Biochemist: The target is a WGR domain protein from Leptospira: MKHYLTFQDDKSDKFWQIEVSENSFTVTYGKTGTSGQTQIKTFDDKEICLKEAKKLLSEKLKKGYVETDPPISSTSSDSSKKKTQLPQKLLFLKQNQK

The starting binder is a nanobody, numbered sequentially along its chain: QVQLVESGGGLVQAGGSLRLSCAASGRTIDDDTIGWFRQAPGKERDIVAAISPGGSYTYYADSVKGRFTISRDNAKNTVYLQMNSLKPEDTAVYYCNAENDSGYGPSGYDSWGQGTQVTVSS

Here is the predicted structure of the unmutated complex.
């Protein structure tokens, strides 16, 4: 389980990421474009860890965070940089009038 | 560091109304998303409502939609939860929390205040 979320408005531009590995999850968060801060939480078993991670994710989404692609660290020729060009959510323009 | 103090709770009959306040001190919360949460005895704390820094995005849990209204007054560094048509199942301790640069920890927050008790009698 790995999710990258952003929140943006006129006052804020921040990210929040969670990744579950076995019985631990790692949260990374901060201003978009920075490496942020990292916290790790370890639980007695994997089911408890996953439940808590899903609860945190759900709360962030309810606060208006939106799941997006993480920024690509173009650090290596590792080819993890897939150019799977997805037509962004064009329909996601939210009828913004100005 | 921000400190958030909840107030406005009390005992009310079903169908009644209460307005909760979340007063911030230590810094402004103009740039923070603020959430209201509640926890009944023996249950997990759940998010009830949230409001974005500019107030343009709001969230309400399905169980309170149409009955609760979140608002903010940045000049007073305060967020409100207007609770109408209260039901016994709304009985809980209500907490607010600001999501700022320190939104970390197992529940996404480091610490919770004392909260304000809301008791709805049938």
């Amino acid at each position: 389980m790995k999710h990258y979320l952003t929140f943006q408005d006129d006052k804020s531009d921040k990210f929040w990421q969670i990744e579950v590995s076995e019985n631990s999850f790692t949260v990374t968060y901060g201003k978009t474009g920075t490496s942020g801060q990292t916290q790790i939480k370890t639980f007695d078993d994997k089911e408890i860890c996953l439940k808590e991670a899903k609860k945190l994710l759900s709360e962030k989404l309810k606060k208006g965070y939106v799941e997006t692609d993480p920024p690509i660290s173009s650090t290596s020729s590792d080819s993890s940089k897939k150019k799977t060009q997805l037509p962004q959510k064009l329909l996601f323009l939210k009828q913004n009038q100005k | 560091q921000v400190q958030l103090v909840e107030s406005g709770g009390g005992l009310v009959q079903a169908g009644g109304s209460l307005r909760l306040s979340c007063a911030a001190s230590g810094r402004t919360i103009d740039d923070d998303t603020i959430g209201w949460f509640r926890q009944a005895p023996g249950k997990e704390r759940d998010i009830v409502a949230a409001i974005s820094p500019g107030g343009s995005y709001t969230y309400y849990a399905d169980s309170v939609k149409g009955r609760f209204t979140i608002s903010r007054d940045n000049a007073k560094n305060t967020v409100y939860l207007q609770m109408n048509s209260l039901k016994p199942e709304d009985t809980a301790v209500y907490y607010c929390n600001a999501e700022n640069d320190s939104g970390y920890g197992p529940s996404g927050y480091d610490s919770w205040g004392q909260g304000t008790q809301v008791t709805v009698s049938s």

How does it sit?

Structural biologist: The structures and binding outcomes here are all computed from modeled complexes, not measured. The binder's Thr33, Ile47, Ala50, Tyr57 and Tyr59 gather around target Lys62 and Lys63. Its CDR2 lies against target Phe7, while CDR3 reaches Gln39, Lys41 and Leu56. Binder Glu44 and Glu99 form salt bridges with target lysines.

Biochemist: How would aspartate 31 to leucine, glutamate 99 to tyrosine and tyrosine 104 to arginine change the interaction?

Structural biologist: They are predicted to weaken it greatly, and no reliable pose emerges. The original Asp31 backbone hydrogen-bonds to target Ser12, Tyr104 rests on target Gln39, and Glu99 pairs with target Lys60 and Lys63. Losing that acid may hurt, but the mutations aren't separated.

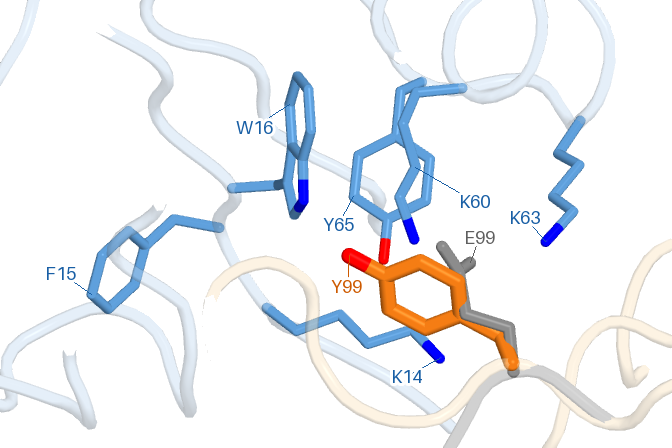
Glutamate 99 to tyrosine on the earlier pose near target Lys60, Lys63 and Tyr65, with the old side chain gray, the new orange and target residues blue. The close-ups each come from a single predicted structure, whose polar contacts are dashed; only those that persist from model to model count as bonds in the text.

Biochemist: What consequence does glycine 54 to serine, in CDR2, have for binding?

Structural biologist: Essentially none is predicted. Glycine only grazes target Asp9; serine hydrogen-bonds to it through backbone and side chain. Those bonds may merely replace ones to water. We keep the starting design.

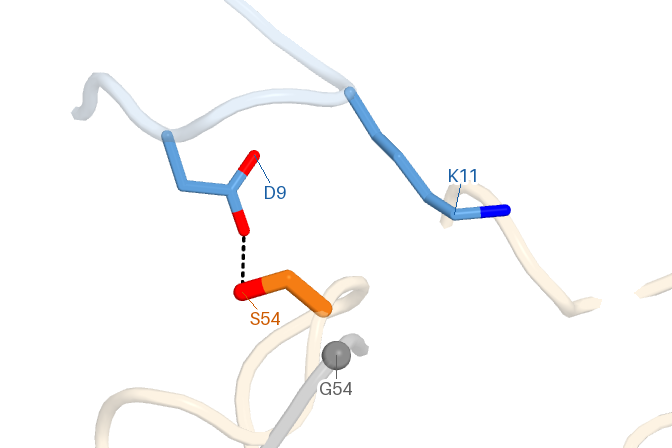
Glycine 54 to serine, with target Asp9 and Lys11.

Biochemist: With aspartate 31 to arginine and tyrosine 109 to glycine, does it bind more tightly?

Structural biologist: Yes, in the prediction, and this becomes the working design. Arg31 in CDR1 gives up the backbone bond to target Ser12, while Gly109 in CDR3 brushes target Tyr29 where tyrosine had no steady partner. The pose shifts: binder Phe37 meets target Glu59, and binder Asp110 pairs with target Lys60. The gain may come from that reseating, though neither mutation can be credited alone.

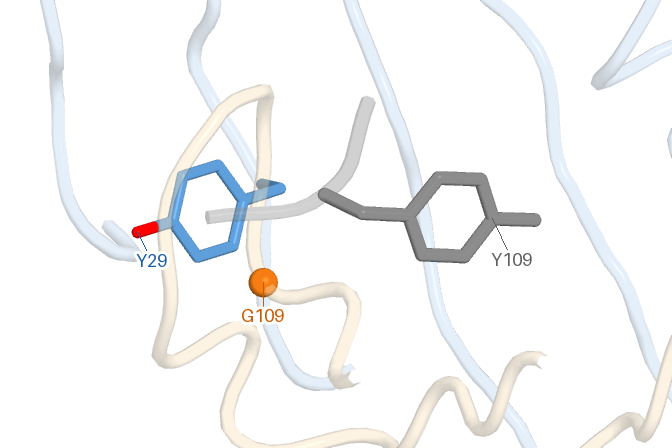
Tyrosine 109 to glycine near target Tyr29, with the old binder laid onto the new pose.

Biochemist: Is glycine 54 to asparagine enhancing, neutral or detrimental for affinity?

Structural biologist: Enhancing, by prediction, so it joins the working design. Where glycine skims the target, asparagine packs against its Asp9 and hydrogen-bonds to its Asp10. The amide seems to reach a partner that serine did not, although serine was tried in the earlier pose.

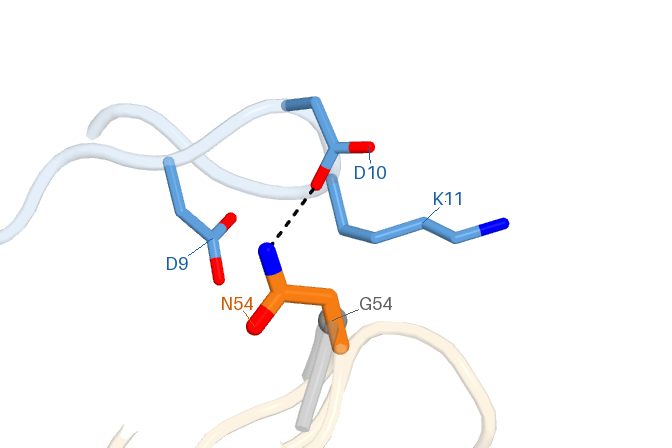
Glycine 54 to asparagine, with target Asp9, Asp10 and Lys11.

Biochemist: How would proline 106 to serine, in CDR3, affect the interaction?

Structural biologist: The model suggests it wouldn't change it. Proline by now hardly reaches target Gln39, and serine has no lasting contact, so little seems at stake. Proline stays.

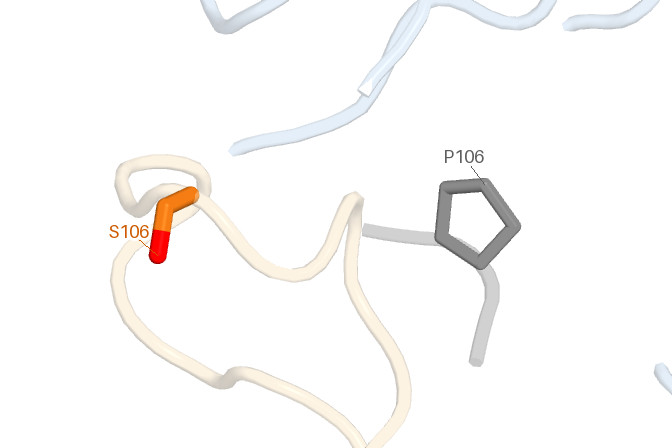
Proline 106 to serine, with the old binder laid onto the new pose and no target residue close enough to draw.

Biochemist: What does tyrosine 57 to serine do to binding?

Structural biologist: Predicted binding becomes weaker. This CDR2 tyrosine lies across target Lys62, Lys63 and Gly64 and hydrogen-bonds to the Lys62 backbone. Serine keeps a hydroxyl but is apparently too short to do either job, and binder Ser52 also leaves target Phe7. We keep tyrosine.

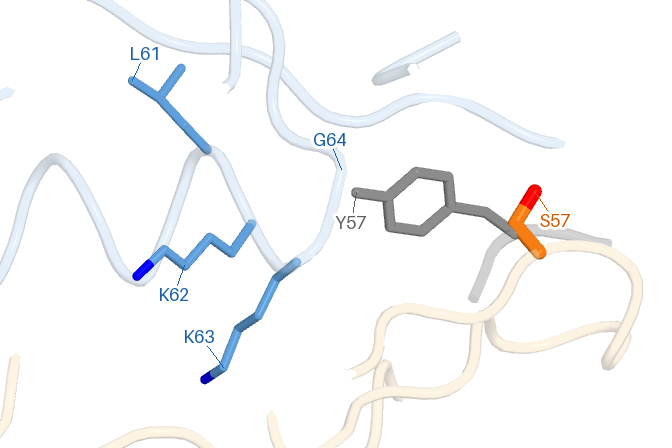
Tyrosine 57 to serine, with target Lys62, Lys63 and Gly64.

Biochemist: Does the glycine 103 to glutamine variant bind more tightly than the working design?

Structural biologist: No, modeled binding is essentially unchanged. This CDR3 glycine lightly touches target Tyr29, Gly30 and Gln37; glutamine finds no stable partner. Binder Gly108 gains a backbone bond to target Gln39, while binder Arg45 loses a salt bridge to target Glu59, perhaps an even trade. Glycine stays.

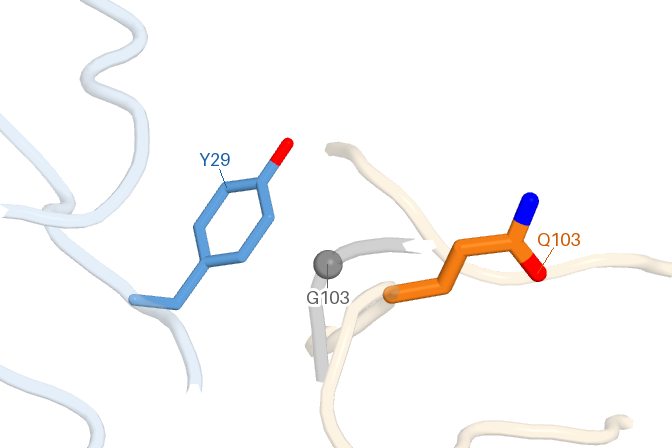
Glycine 103 to glutamine near target Tyr29, with the old binder laid onto the new pose.

Biochemist: How would you classify asparagine 54 to arginine?

Structural biologist: As detrimental to predicted affinity. Arginine might seem suited to target Asp9 and Asp10, but it gives up asparagine's contacts with them and settles against target Lys11. Like charges meet there, which probably costs binding. Asparagine remains.

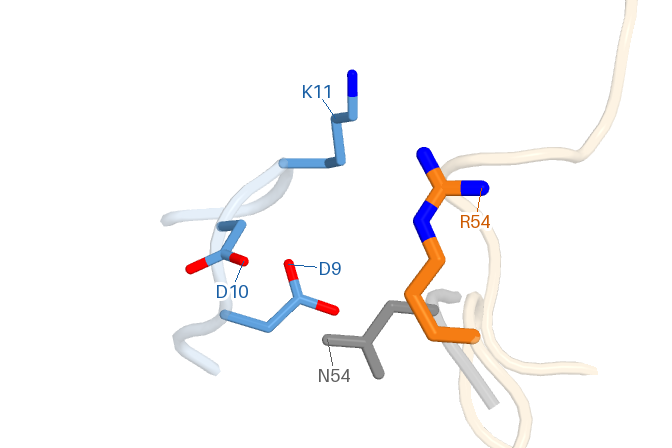
Asparagine 54 to arginine, with target Asp9, Asp10 and Lys11.

Biochemist: How would proline 53 to glycine, asparagine 100 to aspartate and proline 106 to serine change the interaction?

Structural biologist: They are expected to strengthen it greatly, and all enter the working design. Gly53 sheds proline's packing on target Phe7, Lys11 and Ser12. Asp100 hydrogen-bonds to and packs against target Tyr29, where asparagine had no steady contact. The pose shifts, binder Gly103 bonds through its backbone to target Gln39, and binder Glu99 leaves target Lys60 and Tyr65 for Lys14. Ser106 still just grazes target Gln39 and was neutral alone, so the other mutations, or the combination, probably matter more.

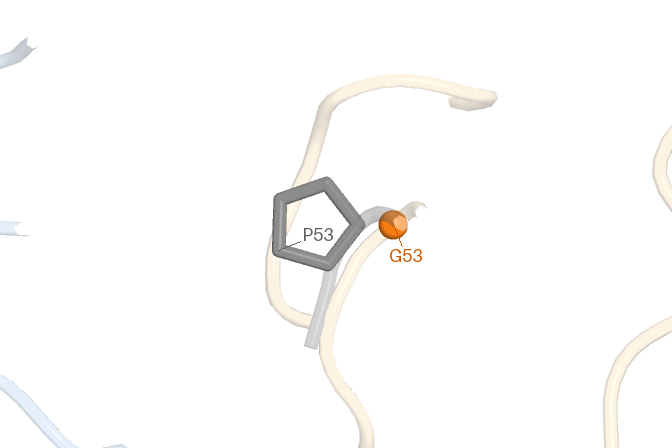
Proline 53 to glycine, with the old binder laid onto the new pose and no target residue close enough to draw.

Biochemist: What follows from arginine 31 to glutamine, asparagine 97 to serine and glycine 108 to phenylalanine?

Structural biologist: Computed binding becomes weaker, so none is kept. Gln31 loses arginine's hydrogen bond to the target Lys11 backbone, and Ser97 loses asparagine's to target Lys63. Phe108 packs on target Val27 and Gln39, but glycine's backbone bond to target Trp16 goes. In the shifted pose, the new packing apparently cannot repay these losses.

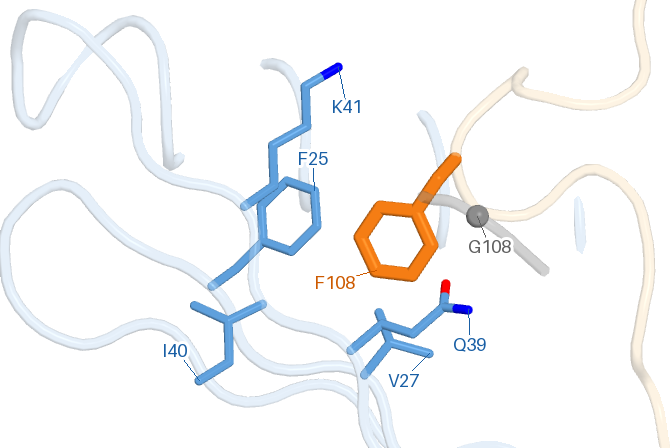
Glycine 108 to phenylalanine near target Phe25, Val27 and Gln39, with the old binder laid onto the new pose.

Biochemist: Do glycine 103 to tyrosine and serine 107 to valine give tighter binding?

Structural biologist: No, predicted binding is far weaker, and both are dropped. Tyr103 loses the backbone bond to target Gln39, and Val107 meets target Val27 instead of Phe25 and Lys41. The pose moves, breaking binder Asp100's bond to target Tyr29. Glutamine was tolerated at 103, but before the Gln39 bond formed; the loop may now have less room.

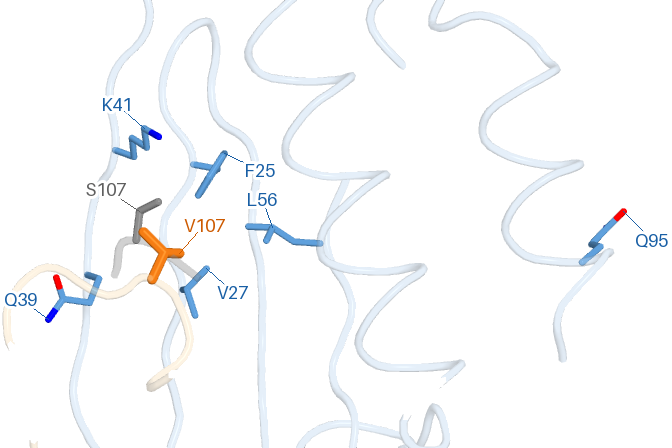
Serine 107 to valine, with target Phe25, Val27 and Lys41.

Biochemist: Are aspartate 101 to phenylalanine, serine 107 to threonine and aspartate 110 to tyrosine enhancing, neutral or detrimental?

Structural biologist: Strongly detrimental in the model, so we keep none. Phe101 reaches target Tyr29, but binder Asp100 loses its bond there as the pose shifts. Thr107 lacks serine's packing, and Tyr110 cannot make aspartate's salt bridges to target Lys60 and Lys63. That lost charge is a plausible cause, though not an isolated one.

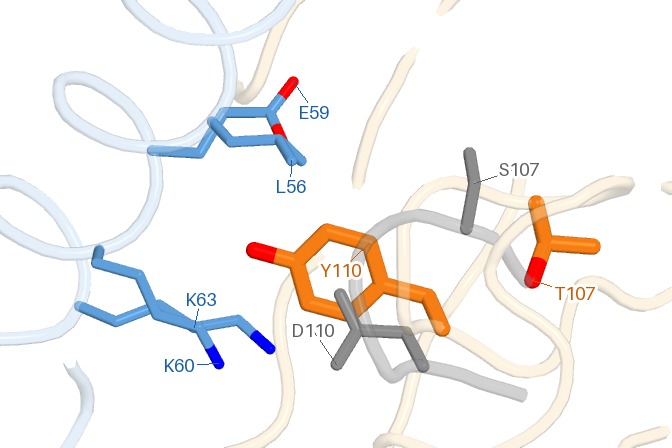
Serine 107 to threonine and aspartate 110 to tyrosine near target Leu56, Glu59, Lys60 and Lys63, with the old binder laid onto the new pose.

Biochemist: How would glycine 108 to arginine alone alter the interaction?

Structural biologist: It would weaken it sharply, by prediction. The backbone bond to target Trp16 disappears, arginine gains no steady contact, and the shifted binder loses its Asp100 bond to target Tyr29. Phenylalanine also lost the Trp16 bond, suggesting that this spot needs glycine's small size or flexibility. Glycine stays.

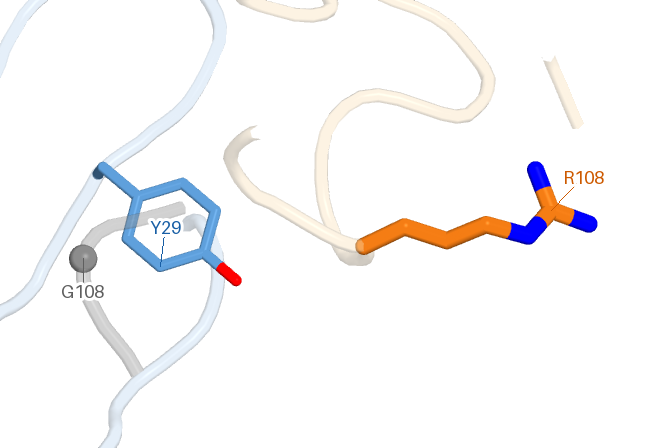
Glycine 108 to arginine near target Tyr29, with the old binder laid onto the new pose.

Biochemist: What is the consequence of aspartate 32 to leucine, glycine 103 to arginine and aspartate 110 to asparagine?

Structural biologist: Binding is predicted to become much weaker, and the working design stands. Leu32 loses only a faint touch on target Lys14, but Arg103 forfeits the bond to target Gln39, and the pose shifts. Asn110 hydrogen-bonds to target Lys63 without aspartate's salt bridges. Removing acids and adding arginine probably suits this lysine-rich surface poorly.

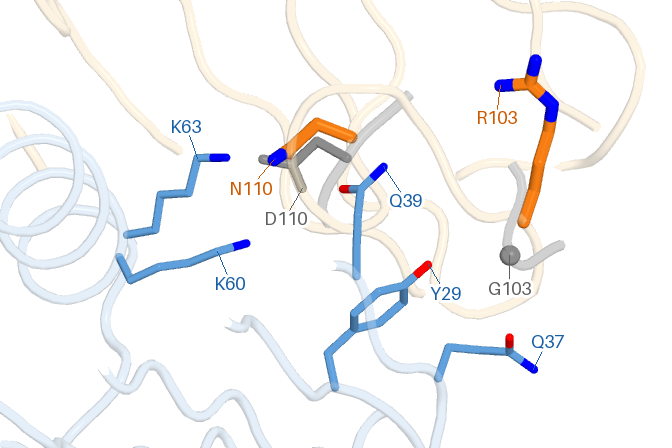
Aspartate 110 to asparagine and glycine 103 to arginine, with target Tyr29, Gln39, Lys60 and Lys63.

Biochemist: Is binding tighter with glycine 103 to serine, tyrosine 104 to glutamine and glycine 105 to glutamine?

Structural biologist: No, it is expected to be weaker, so these are set aside. Both glycines bond through their backbones to target Gln39, and neither replacement does; Tyr104 had little contact to lose. Binder Ser106 picks up a bond to Gln39, but Ser107 leaves target Phe25 and Lys41. The glycines may permit a loop shape that other residues disfavor.

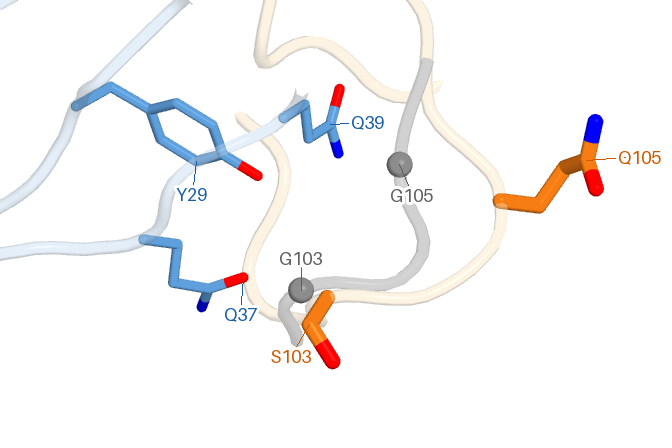
Glycine 103 to serine and glycine 105 to glutamine, with target Tyr29, Gln37 and Gln39.

Biochemist: Where does tyrosine 57 to glutamine fall: enhancing, neutral or detrimental?

Structural biologist: It is predicted to be severely detrimental. Glutamine is longer than serine, yet only skims target Phe7, Lys63 and Gly64. The bond to the target Lys62 backbone goes and the pose shifts. Both replacements suggest that polarity cannot stand in for the ring, so tyrosine remains.

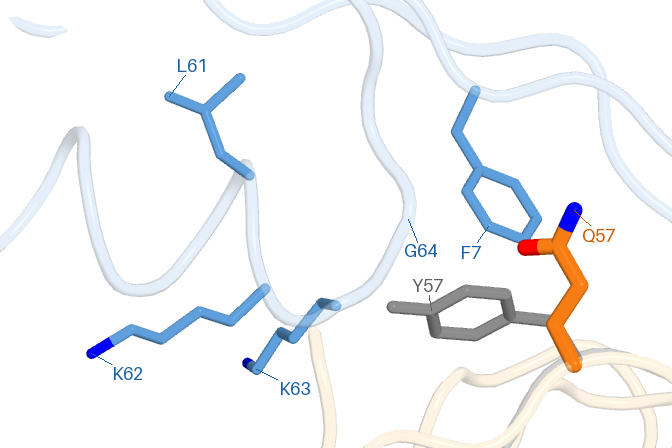
Tyrosine 57 to glutamine, with target Phe7, Lys62, Lys63 and Gly64.

Biochemist: How would aspartate 101 to histidine, tyrosine 104 to glutamine and serine 106 to glutamate change the interaction?

Structural biologist: They likely wouldn't, according to the model. Before and after, position 101 just brushes target Gln37, and positions 104 and 106 brush target Gln39. These side chains seem peripheral, and the mutations aren't adopted.

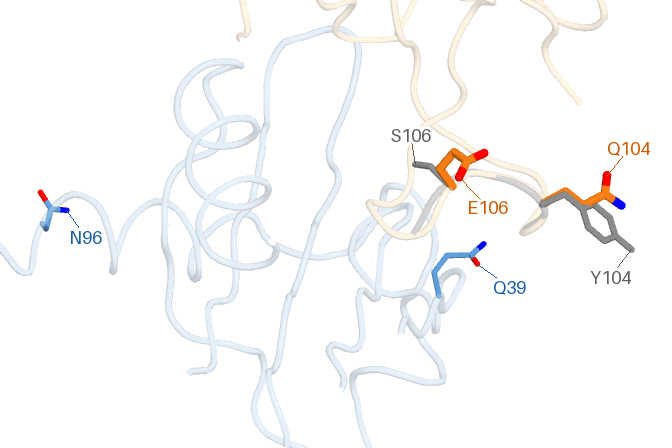
Serine 106 to glutamate and tyrosine 104 to glutamine, with target Gln39 and Asn96.

Biochemist: What consequence does alanine 50 to glutamate, in CDR2, have?

Structural biologist: Predicted binding becomes far weaker, with no trustworthy pose. Alanine packs against target Lys63. An acid beside lysine sounds attractive, but glutamate is probably too large, or too costly to bury, here. Alanine stays.

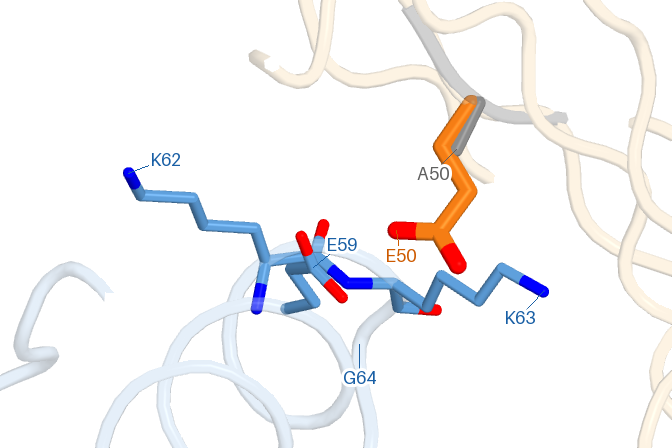
Alanine 50 to glutamate on the earlier pose, with target Glu59, Lys62, Lys63 and Gly64.

Biochemist: Which design comes out best overall?

Structural biologist: The one carrying Arg31, Gly53, Asn54, Asp100, Ser106 and Gly109, predicted to bind far better than the start, with a confidently modeled interface: QVQLVESGGGLVQAGGSLRLSCAASGRTIDRDTIGWFRQAPGKERDIVAAISGNGSYTYYADSVKGRFTISRDNAKNTVYLQMNSLKPEDTAVYYCNAEDDSGYGSSGGDSWGQGTQVTVSS

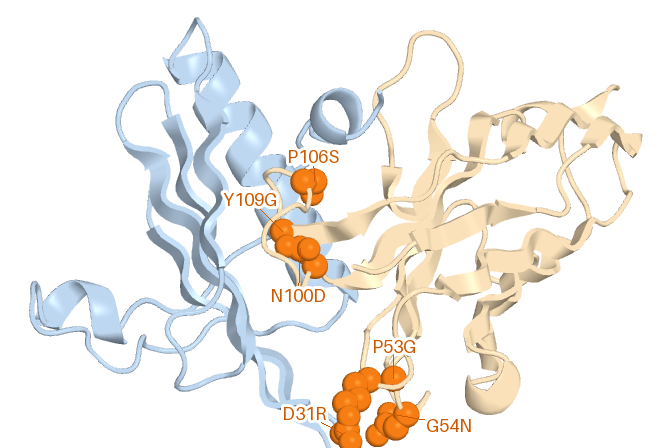
The final complex, with the target pale blue, the binder pale orange and side chains that differ from the start as orange spheres.

Biochemist: So what does this target want from a binder?

Structural biologist: Around target Lys62 and Lys63, the predictions favor an aromatic tyrosine at binder position 57 and a small alanine at 50. They favor acids where they find partners: Asp110 at target Lys60 and Lys63, Glu99 at Lys14 and Asp100 at Tyr29, though those were only changed in combinations. At 54, a neutral amide suits target Asp10. In CDR3, they favor glycines at 103, 105 and 108, whose backbones bond to target Gln39 and Trp16, and a small serine at 107; positions 101, 104 and 106 look tolerant. They disfavor positive charge at 54, glutamate at 50, losing the ring at 57 and bulk in place of those glycines.